# Nanobody design against a PUA domain-containing protein from Nitrososphaerota

Target sequence: MNYLYGEDIDKLFDKREIRYELSNNTNRLRFIYVDDKLFATIRANGTYALTIHGANILIDYPDYMRNCVMIKNDIEQFIRVGGSVFNKHIIDAGKNVLPDSEAIIVNENKKVIGVGKALTSNDIMKKSNKGAAIKVRHI

Starting nanobody, numbered sequentially along the chain: EVQLVESGGGLVQTGGSLRLSCTASGSILSSYNMGWYRQVPGTQYELVAGITSGGSTKYEDSVKGRFTISRDNAKNTLYLQMNSLKPEDTGMYYCAGLDFLSGDYSWGQGTQVTVSS

Structure prediction before any mutation:
């Protein structure tokens, strides 16, 4: 949430309708809505979970390719059943993709396919032919 | 490496039924997330029904209640029971899967389903 949603959030969402929803008990930020659709959920520990809507907005800003993982087109349909993206499926991974980070999964045409949690670093994703890389949360 | 062979396609009238089978060789399917995919020529593949290694299922909205995916790990076989068929179900049906342990994947060669009016 930090850098992605911190001091640059107004620039990212310029000319968009943004609504924030706070927790009733703690007054902490819980939900961010953009254009009347849920953009992200903020967890109690301060981490965030993107929706597909949120990922589609962020992909329009080139700096967010640093949070993306590009997969081969030929494996795109398998993640719809569920499971993980493996290191050997990955063409490229942005420098902000680190263990436990929120990753945006794109195909070779830079179309958003899903979002999930990175299990390993971008460096391992680019070098390894073995092991799971991303636990897919939403398609 | 797993090899997948589909069978059971054919020509059927509207309202009819077909049962597709997909038999694997070269490896066992127990760790695979499996699916039936269809393609109408000139379109992308679409997941019709999926089943995880743990048995959880998913269905395209248009087939819910009419199609049933199942697997028999002892026979290394995936099934799609297709009931109340409609002309819109016409297409080439592919068995495909991905091993959730290794990330290996495979596609079958396809079996044609044609539903006439």
């Amino acid at each position: 949430m930090n850098y992605l949603y911190g001091e640059d959030i107004d620039k990212l969402f310029d000319k968009r309708e943004i609504r924030y929803e706070l927790s009733n008990n703690t007054n902490r930020l819980r939900f961010i809505y953009v254009d009347d659709k849920l953009f992200a959920t903020i967890r109690a520990n301060g981490t965030y979970a993107l929706t597909i809507h949120g990922a589609n907005i962020l992909i329009d800003y080139p700096d967010y390719m640093r949070n993306c993982v590009m997969i081969k087109n030929d494996i795109e349909q398998f993640i719809r059943v569920g499971g993980s993206v493996f290191n050997k499926h990955i063409i490229d991974a942005g420098k902000n993709v680190l263990p436990d980070s929120e990753a945006i999964i794109v195909n070779e045409n830079k179309k958003v396919i899903g979002v999930g949690k990175a299990l390993t670093s971008n460096d391992i994703m680019k070098k390894s032919n073995k092991g799971a890389a991303i636990k897919v949360r939403h398609i | 490496e797993v090899q997948l062979v589909e069978s059971g396609g054919g020509l059927v009238q509207t309202g009819g039924s077909l049962r597709l089978s997909c038999t694997a060789s070269g490896s066992i399917l127990s760790s695979y997330n499996m699916g039936w995919y269809r393609q109408v020529p000139g379109t992308q593949y679409e997941l019709v029904a999926g089943i995880t290694s743990g048995g959880s299922t998913k269905y395209e909205d248009s087939v819910k209640g009419r199609f049933t995916i199942s697997r028999d790990n002892a026979k290394n076989t995936l099934y799609l029971q297709m009931n109340s068929l409609k002309p819109e179900d016409t297409g080439m049906y592919y068995c495909a899967g991905l091993d959730f342990l290794s990330g290996d994947y495979s596609w079958g060669q396809g079996t044609q389903v044609t539903v006439s009016s």

Every structure and binding outcome described here comes from computation, and nothing has been tested by experiment.

## Step 1: L98→S

Q: The nanobody's L98, in the CDR3 loop, rests against the target's F78, F86 and H89. What does L98→S do?

A: It is predicted to destabilize the complex, so the starting design remains the parent, the best design so far. The variant has no reliable binding pose. Serine is short and polar, and probably cannot fill the aromatic patch that leucine covers.

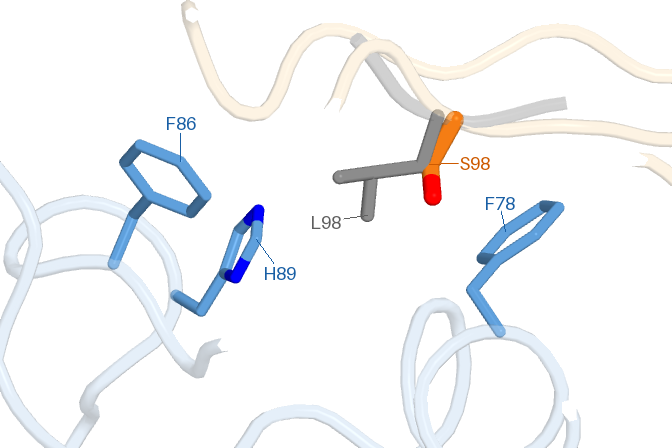
L98→S beside the target's F78, F86 and H89, with the old side chain in gray, the new one in orange and target residues in blue. These views use one predicted model apiece and draw its polar contacts as dashes; some don't hold up in repeat predictions, and the text doesn't count them.

## Step 2: G97→Q

Q: Next door in CDR3, G97 only grazes the target's F78. How does G97→Q fare?

A: The modelled interaction gets much weaker, and the parent stays. The variant's placement on the target is uncertain. Glycine fits tight spaces and allows unusual backbone angles, so glutamine may crowd this spot or distort the loop.

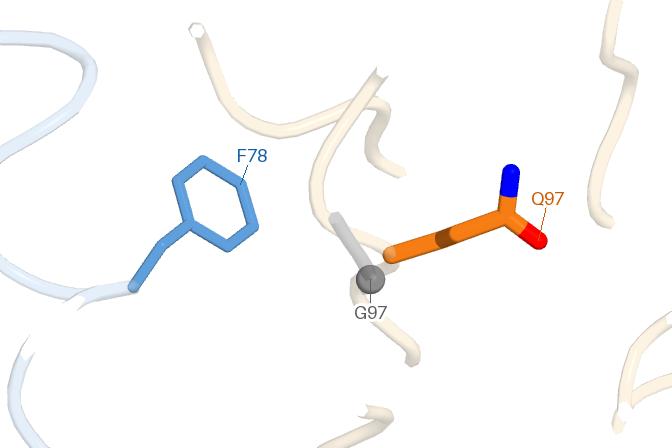
G97→Q near the target's F78, with the variant laid onto the parent's pose.

## Step 3: L98→V

Q: What happens when L98→V puts a different hydrophobic residue at the CDR3 position facing the target's F78, F86 and H89?

A: The variant comes out behind in the prediction and is dropped. It yields no trustworthy pose. Together with the serine result, this suggests that being hydrophobic is not enough: the side chain seems to need leucine's reach and shape.

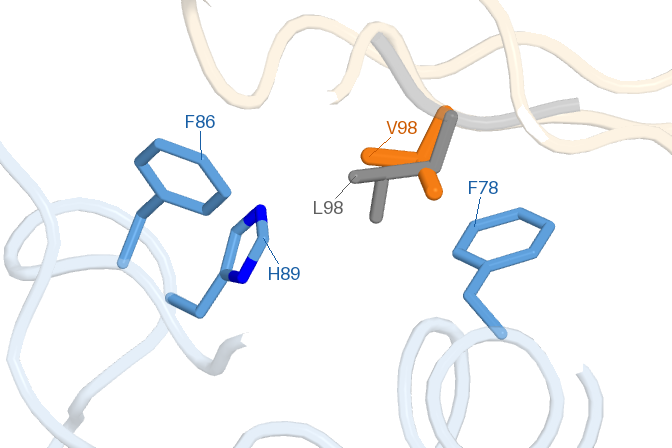
L98→V beside the target's F78, F86 and H89.

## Step 4: L101→F

Q: L101 in CDR3 makes only glancing contact with the target's F86. What follows from L101→F?

A: Predicted affinity is essentially unchanged, and the parent keeps its leucine. The new ring is just as marginal a neighbor of F86. This position probably lies too far out for a larger hydrophobic group to find extra surface.

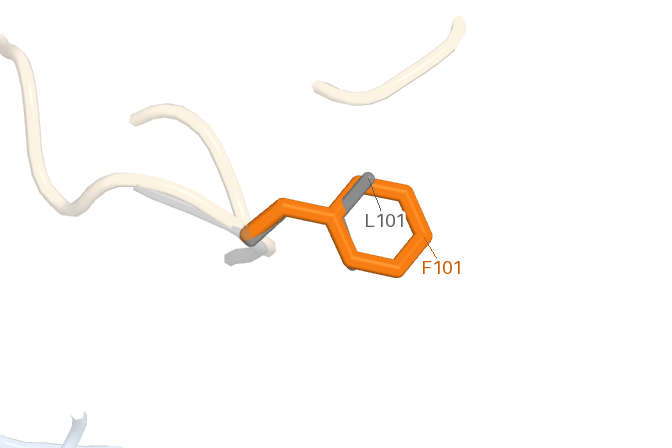
L101→F, with no target residue close enough to be drawn.

## Step 5: G50→S

Q: G50 in CDR2 lightly brushes the target's V81. What is the effect of G50→S?

A: The replacement underperforms in silico and is not kept. Serine finds no consistent partner on the target. The nanobody's Y37 loses its hydrogen bond to the backbone of target Q77, and its L47 comes away from target R80 and V81. Meanwhile, nanobody Y105 gains contact with target H89, and nanobody W107 hydrogen-bonds to the backbone of target D74. Even a small side chain here appears to shift the binder, at the expense of its framework contacts.

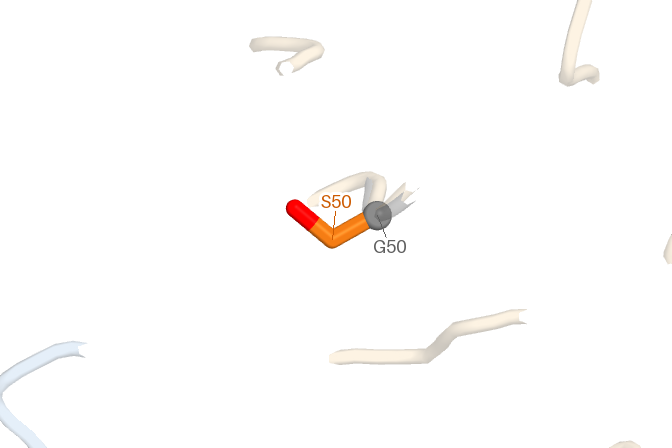
G50→S, with the parent laid onto the new pose and no target residue close enough to be drawn.

## Step 6: A96→F

Q: At the base of CDR3, A96 sits against the target's F78. How does the complex respond to A96→F?

A: Predicted affinity decreases sharply, so alanine stays. No dependable pose emerges. In the parent, the nanobody's L98, Y105 and W107 also surround F78, which likely leaves room for a methyl group but not for another ring.

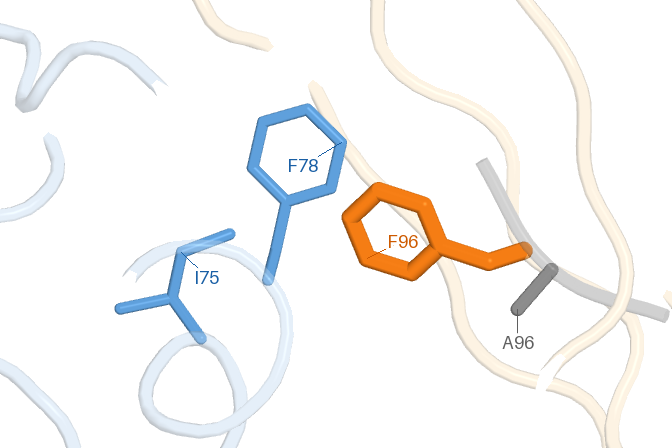
A96→F beside the target's I75 and F78.

## Step 7: S53→T

Q: S53 in CDR2 has no lasting contact with the target. What does S53→T bring?

A: The variant is about level with the parent in the prediction and is not adopted. Threonine does not engage the target either, so its extra methyl group presumably has nothing to act on.

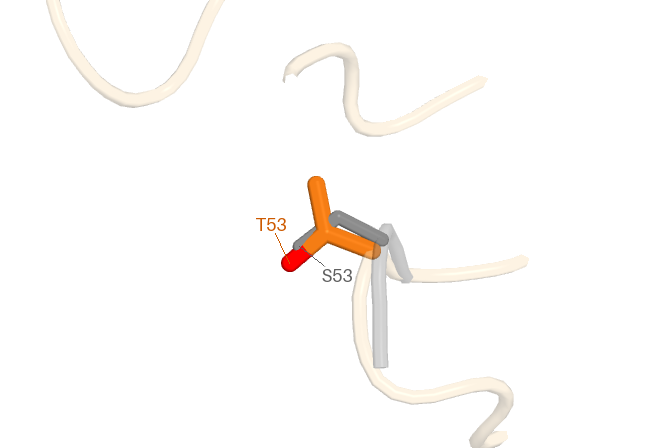
S53→T, with no target residue close enough to be drawn.

## Step 8: D99→S

Q: D99 in CDR3 skims the target's F86. What is the result of D99→S?

A: The replacement is predicted to stabilize the complex, and this variant becomes the parent. Serine still only skims F86, so the contacts do not explain the gain. Removing a negative charge near a nonpolar surface might help, as might a change in the loop's preferred shape.

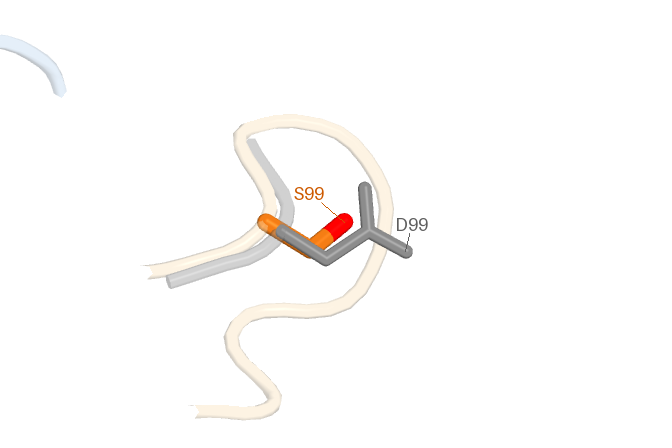
D99→S, with no target residue close enough to be drawn.

## Step 9: N33→Q

Q: N33 in CDR1 hydrogen-bonds to the backbone of the target's G82. How does N33→Q compare on the parent carrying S99?

A: The modelled interaction is about as strong as before, and N33 is retained. Glutamine keeps the bond to G82 and also reaches the backbone of target F78. The added bond may be offset by the cost of holding a longer, more flexible side chain in place.

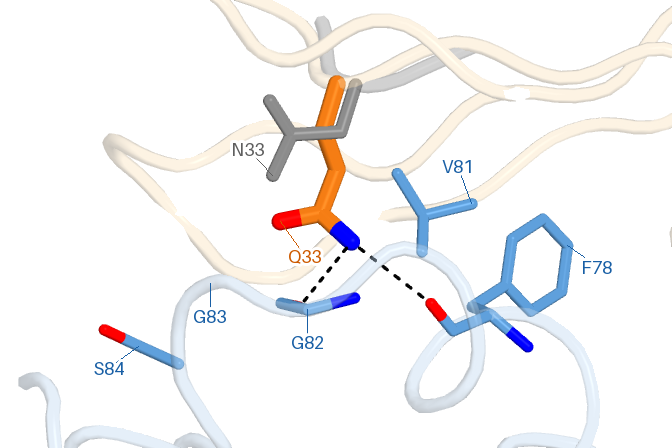
N33→Q among the target's F78, V81, G82, G83 and S84.

## Step 10: T52→Y

Q: T52 in CDR2 is in faint contact with the target's V81. What comes of T52→Y?

A: The variant falls far behind in the prediction and is set aside. Tyrosine makes no closer contact with V81. Nanobody N33 loses its hydrogen bond to target G82, nanobody L47 leaves target R80, and nanobody S102 loses its backbone hydrogen bond to target K88. A new contact between nanobody Y105 and target D74 does not compensate. Such scattered losses suggest that the bulky ring pushes the binder out of alignment.

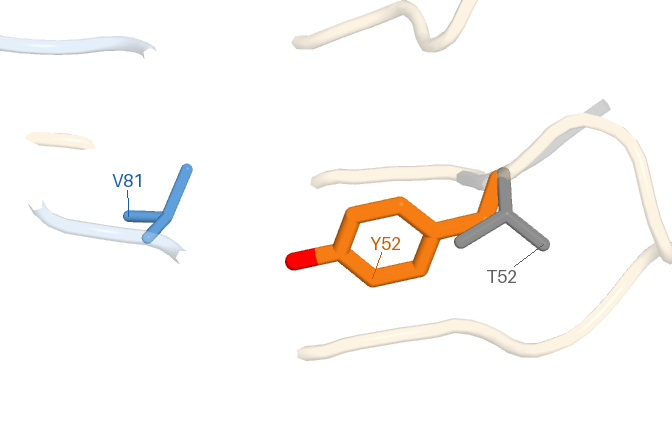
T52→Y near the target's V81, with the parent laid onto the new pose.

## Step 11: Y105→F

Q: Y105 in CDR3 lies against the target's I75 and F78. What does Y105→F, which removes only the hydroxyl group, do?

A: It is predicted to destabilize the complex severely, and the parent stands. The variant cannot be placed with confidence. The hydroxyl evidently matters, though the parent's contacts do not show why. Y105 hydrogen-bonds to target D74 in the starting design, which hints at a polar role, but that bond is not seen in the current parent.

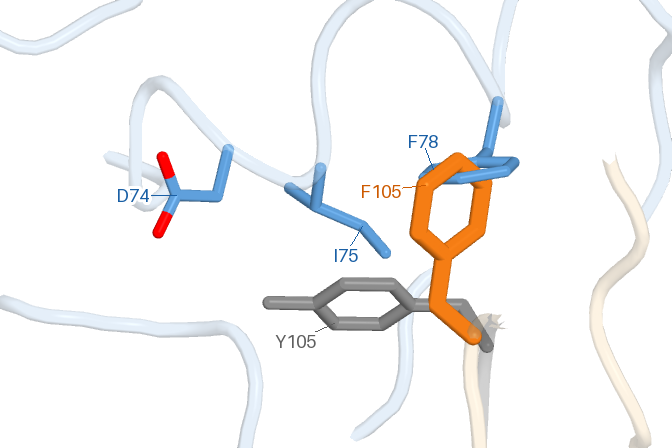
Y105→F beside the target's D74, I75 and F78, with the variant laid onto the parent's pose.

## Step 12: S102→L

Q: S102 in CDR3 uses its backbone to hydrogen-bond to the target's K88. How does S102→L turn out?

A: It underperforms in silico by a wide margin, so serine remains. The binding pose becomes unreliable. Leucine has the same backbone groups, so the likely trouble is indirect: a larger, nonpolar side chain may disturb the turn that presents them to K88.

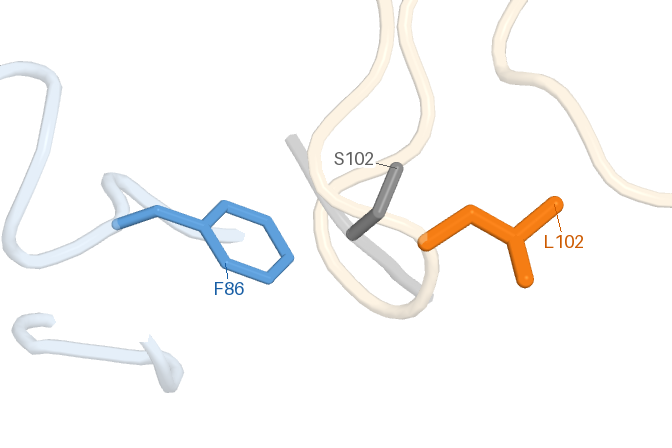
S102→L near the target's F86, with the variant laid onto the parent's pose.

## Step 13: F100→Q

Q: F100 in CDR3 only brushes the target's F86. What changes with F100→Q?

A: Predicted affinity increases, and the variant, carrying both S99 and Q100, becomes the parent. Glutamine hydrogen-bonds to the backbone of target S84. Elsewhere, nanobody N33 now rests against target V81, and the backbone of nanobody Y45 hydrogen-bonds to target Q77. An amide probably suits this exposed stretch of target backbone better than a ring with little to lean on, and may let the binder settle closer.

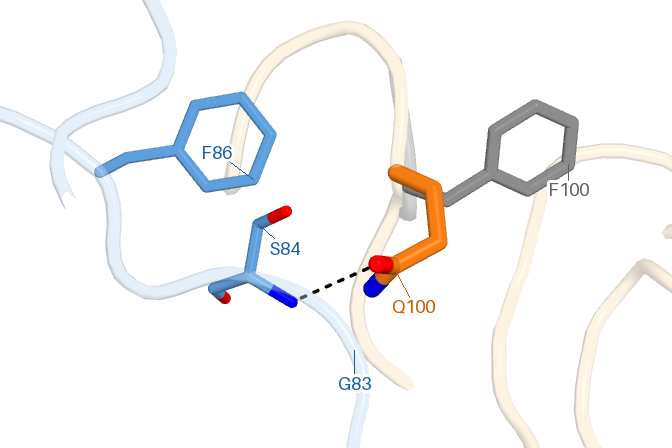
F100→Q beside the target's G83, S84 and F86.

## Step 14: G97→M

Q: In the new parent, G97 of CDR3 still grazes the target's F78. What is the effect of G97→M?

A: The modelled interaction weakens greatly, and glycine is kept. No convincing pose is found. Polar glutamine and nonpolar methionine both fare poorly here, which points to limited space or backbone geometry rather than polarity.

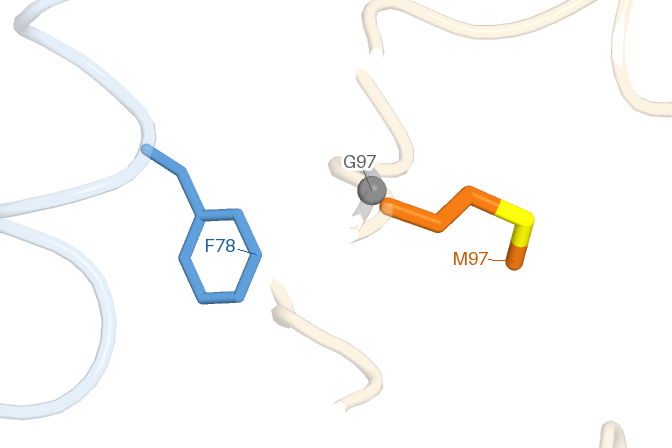
G97→M near the target's F78, with the variant laid onto the parent's pose.

## Step 15: T52→P

Q: What happens when T52→P replaces the CDR2 threonine that faintly contacts the target's V81?

A: Predicted affinity holds roughly steady, and the parent is unchanged. Proline sits snugly against V81, but nanobody K58 loses its hydrogen bond to the backbone of target R80. These changes may cancel. Set beside tyrosine, the result suggests that this position tolerates compact residues.

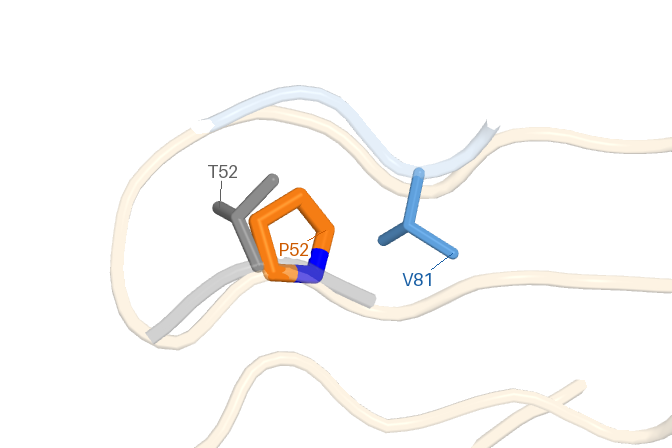
T52→P beside the target's V81.

## Step 16: M34→W

Q: M34 in CDR1 has only marginal contact with the target's V81. How does M34→W fare?

A: It performs about the same in silico and is not carried forward. Tryptophan stays marginal to V81, while nanobody K58 loses its bond to target R80 and nanobody L98 loses contact with target F86. This position usually points into the nanobody's core, so the effects are probably indirect. The contacts do not explain why these losses cost so little.

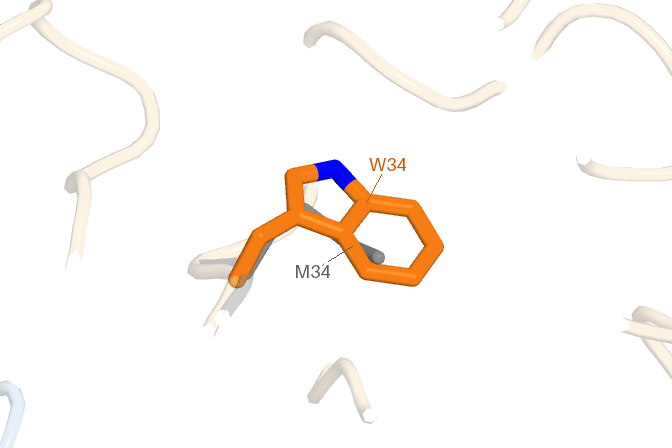
M34→W, with no target residue close enough to be drawn.

## The final design

The best design is the one from step 13, carrying D99→S and F100→Q. It comes out far ahead of the starting nanobody in the prediction, and its interface is modelled with confidence.

Final sequence: EVQLVESGGGLVQTGGSLRLSCTASGSILSSYNMGWYRQVPGTQYELVAGITSGGSTKYEDSVKGRFTISRDNAKNTLYLQMNSLKPEDTGMYYCAGLSQLSGDYSWGQGTQVTVSS

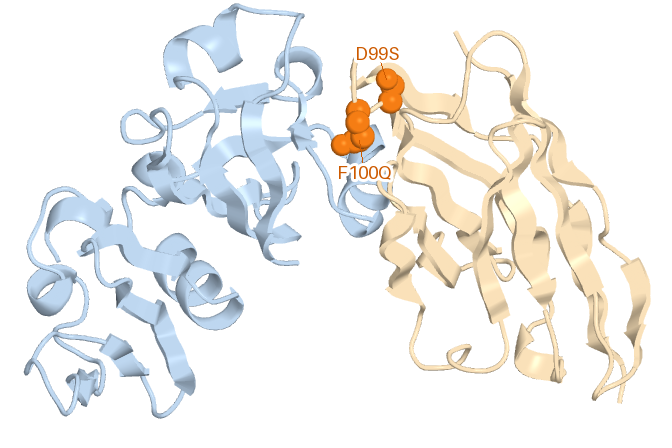
The final complex, with the target in pale blue, the nanobody in pale orange and the side chains that differ from the start as orange spheres.

## What this target wants from a binder

The predictions favor a close fit around the target's F78, supplied by the nanobody's A96, L98, Y105 and W107. They favor a small residue at 96, glycine at 97, leucine at 98 to span the target's F78, F86 and H89, and tyrosine with its hydroxyl at 105.

Around this center, the modelled interface relies on polar contacts, many with the target's backbone. The nanobody's N33 bonds to G82, Y37 and Y45 to Q77, K58 to R80, and Q100 to S84, while its L47 covers the target's R80 and V81. The backbones of nanobody S102 and G103 bond to target K88 and H89, and nanobody D104 forms a salt bridge with K88. Neutral polar side chains are preferred, with serine at 99 and 102 and glutamine at 100.

The predictions disfavor added bulk at nanobody positions 50, 52, 96, 97 and 102, a shorter side chain at 98, and loss of the hydroxyl at 105. The replacements tried at 33, 34, 53 and 101 make little computed difference.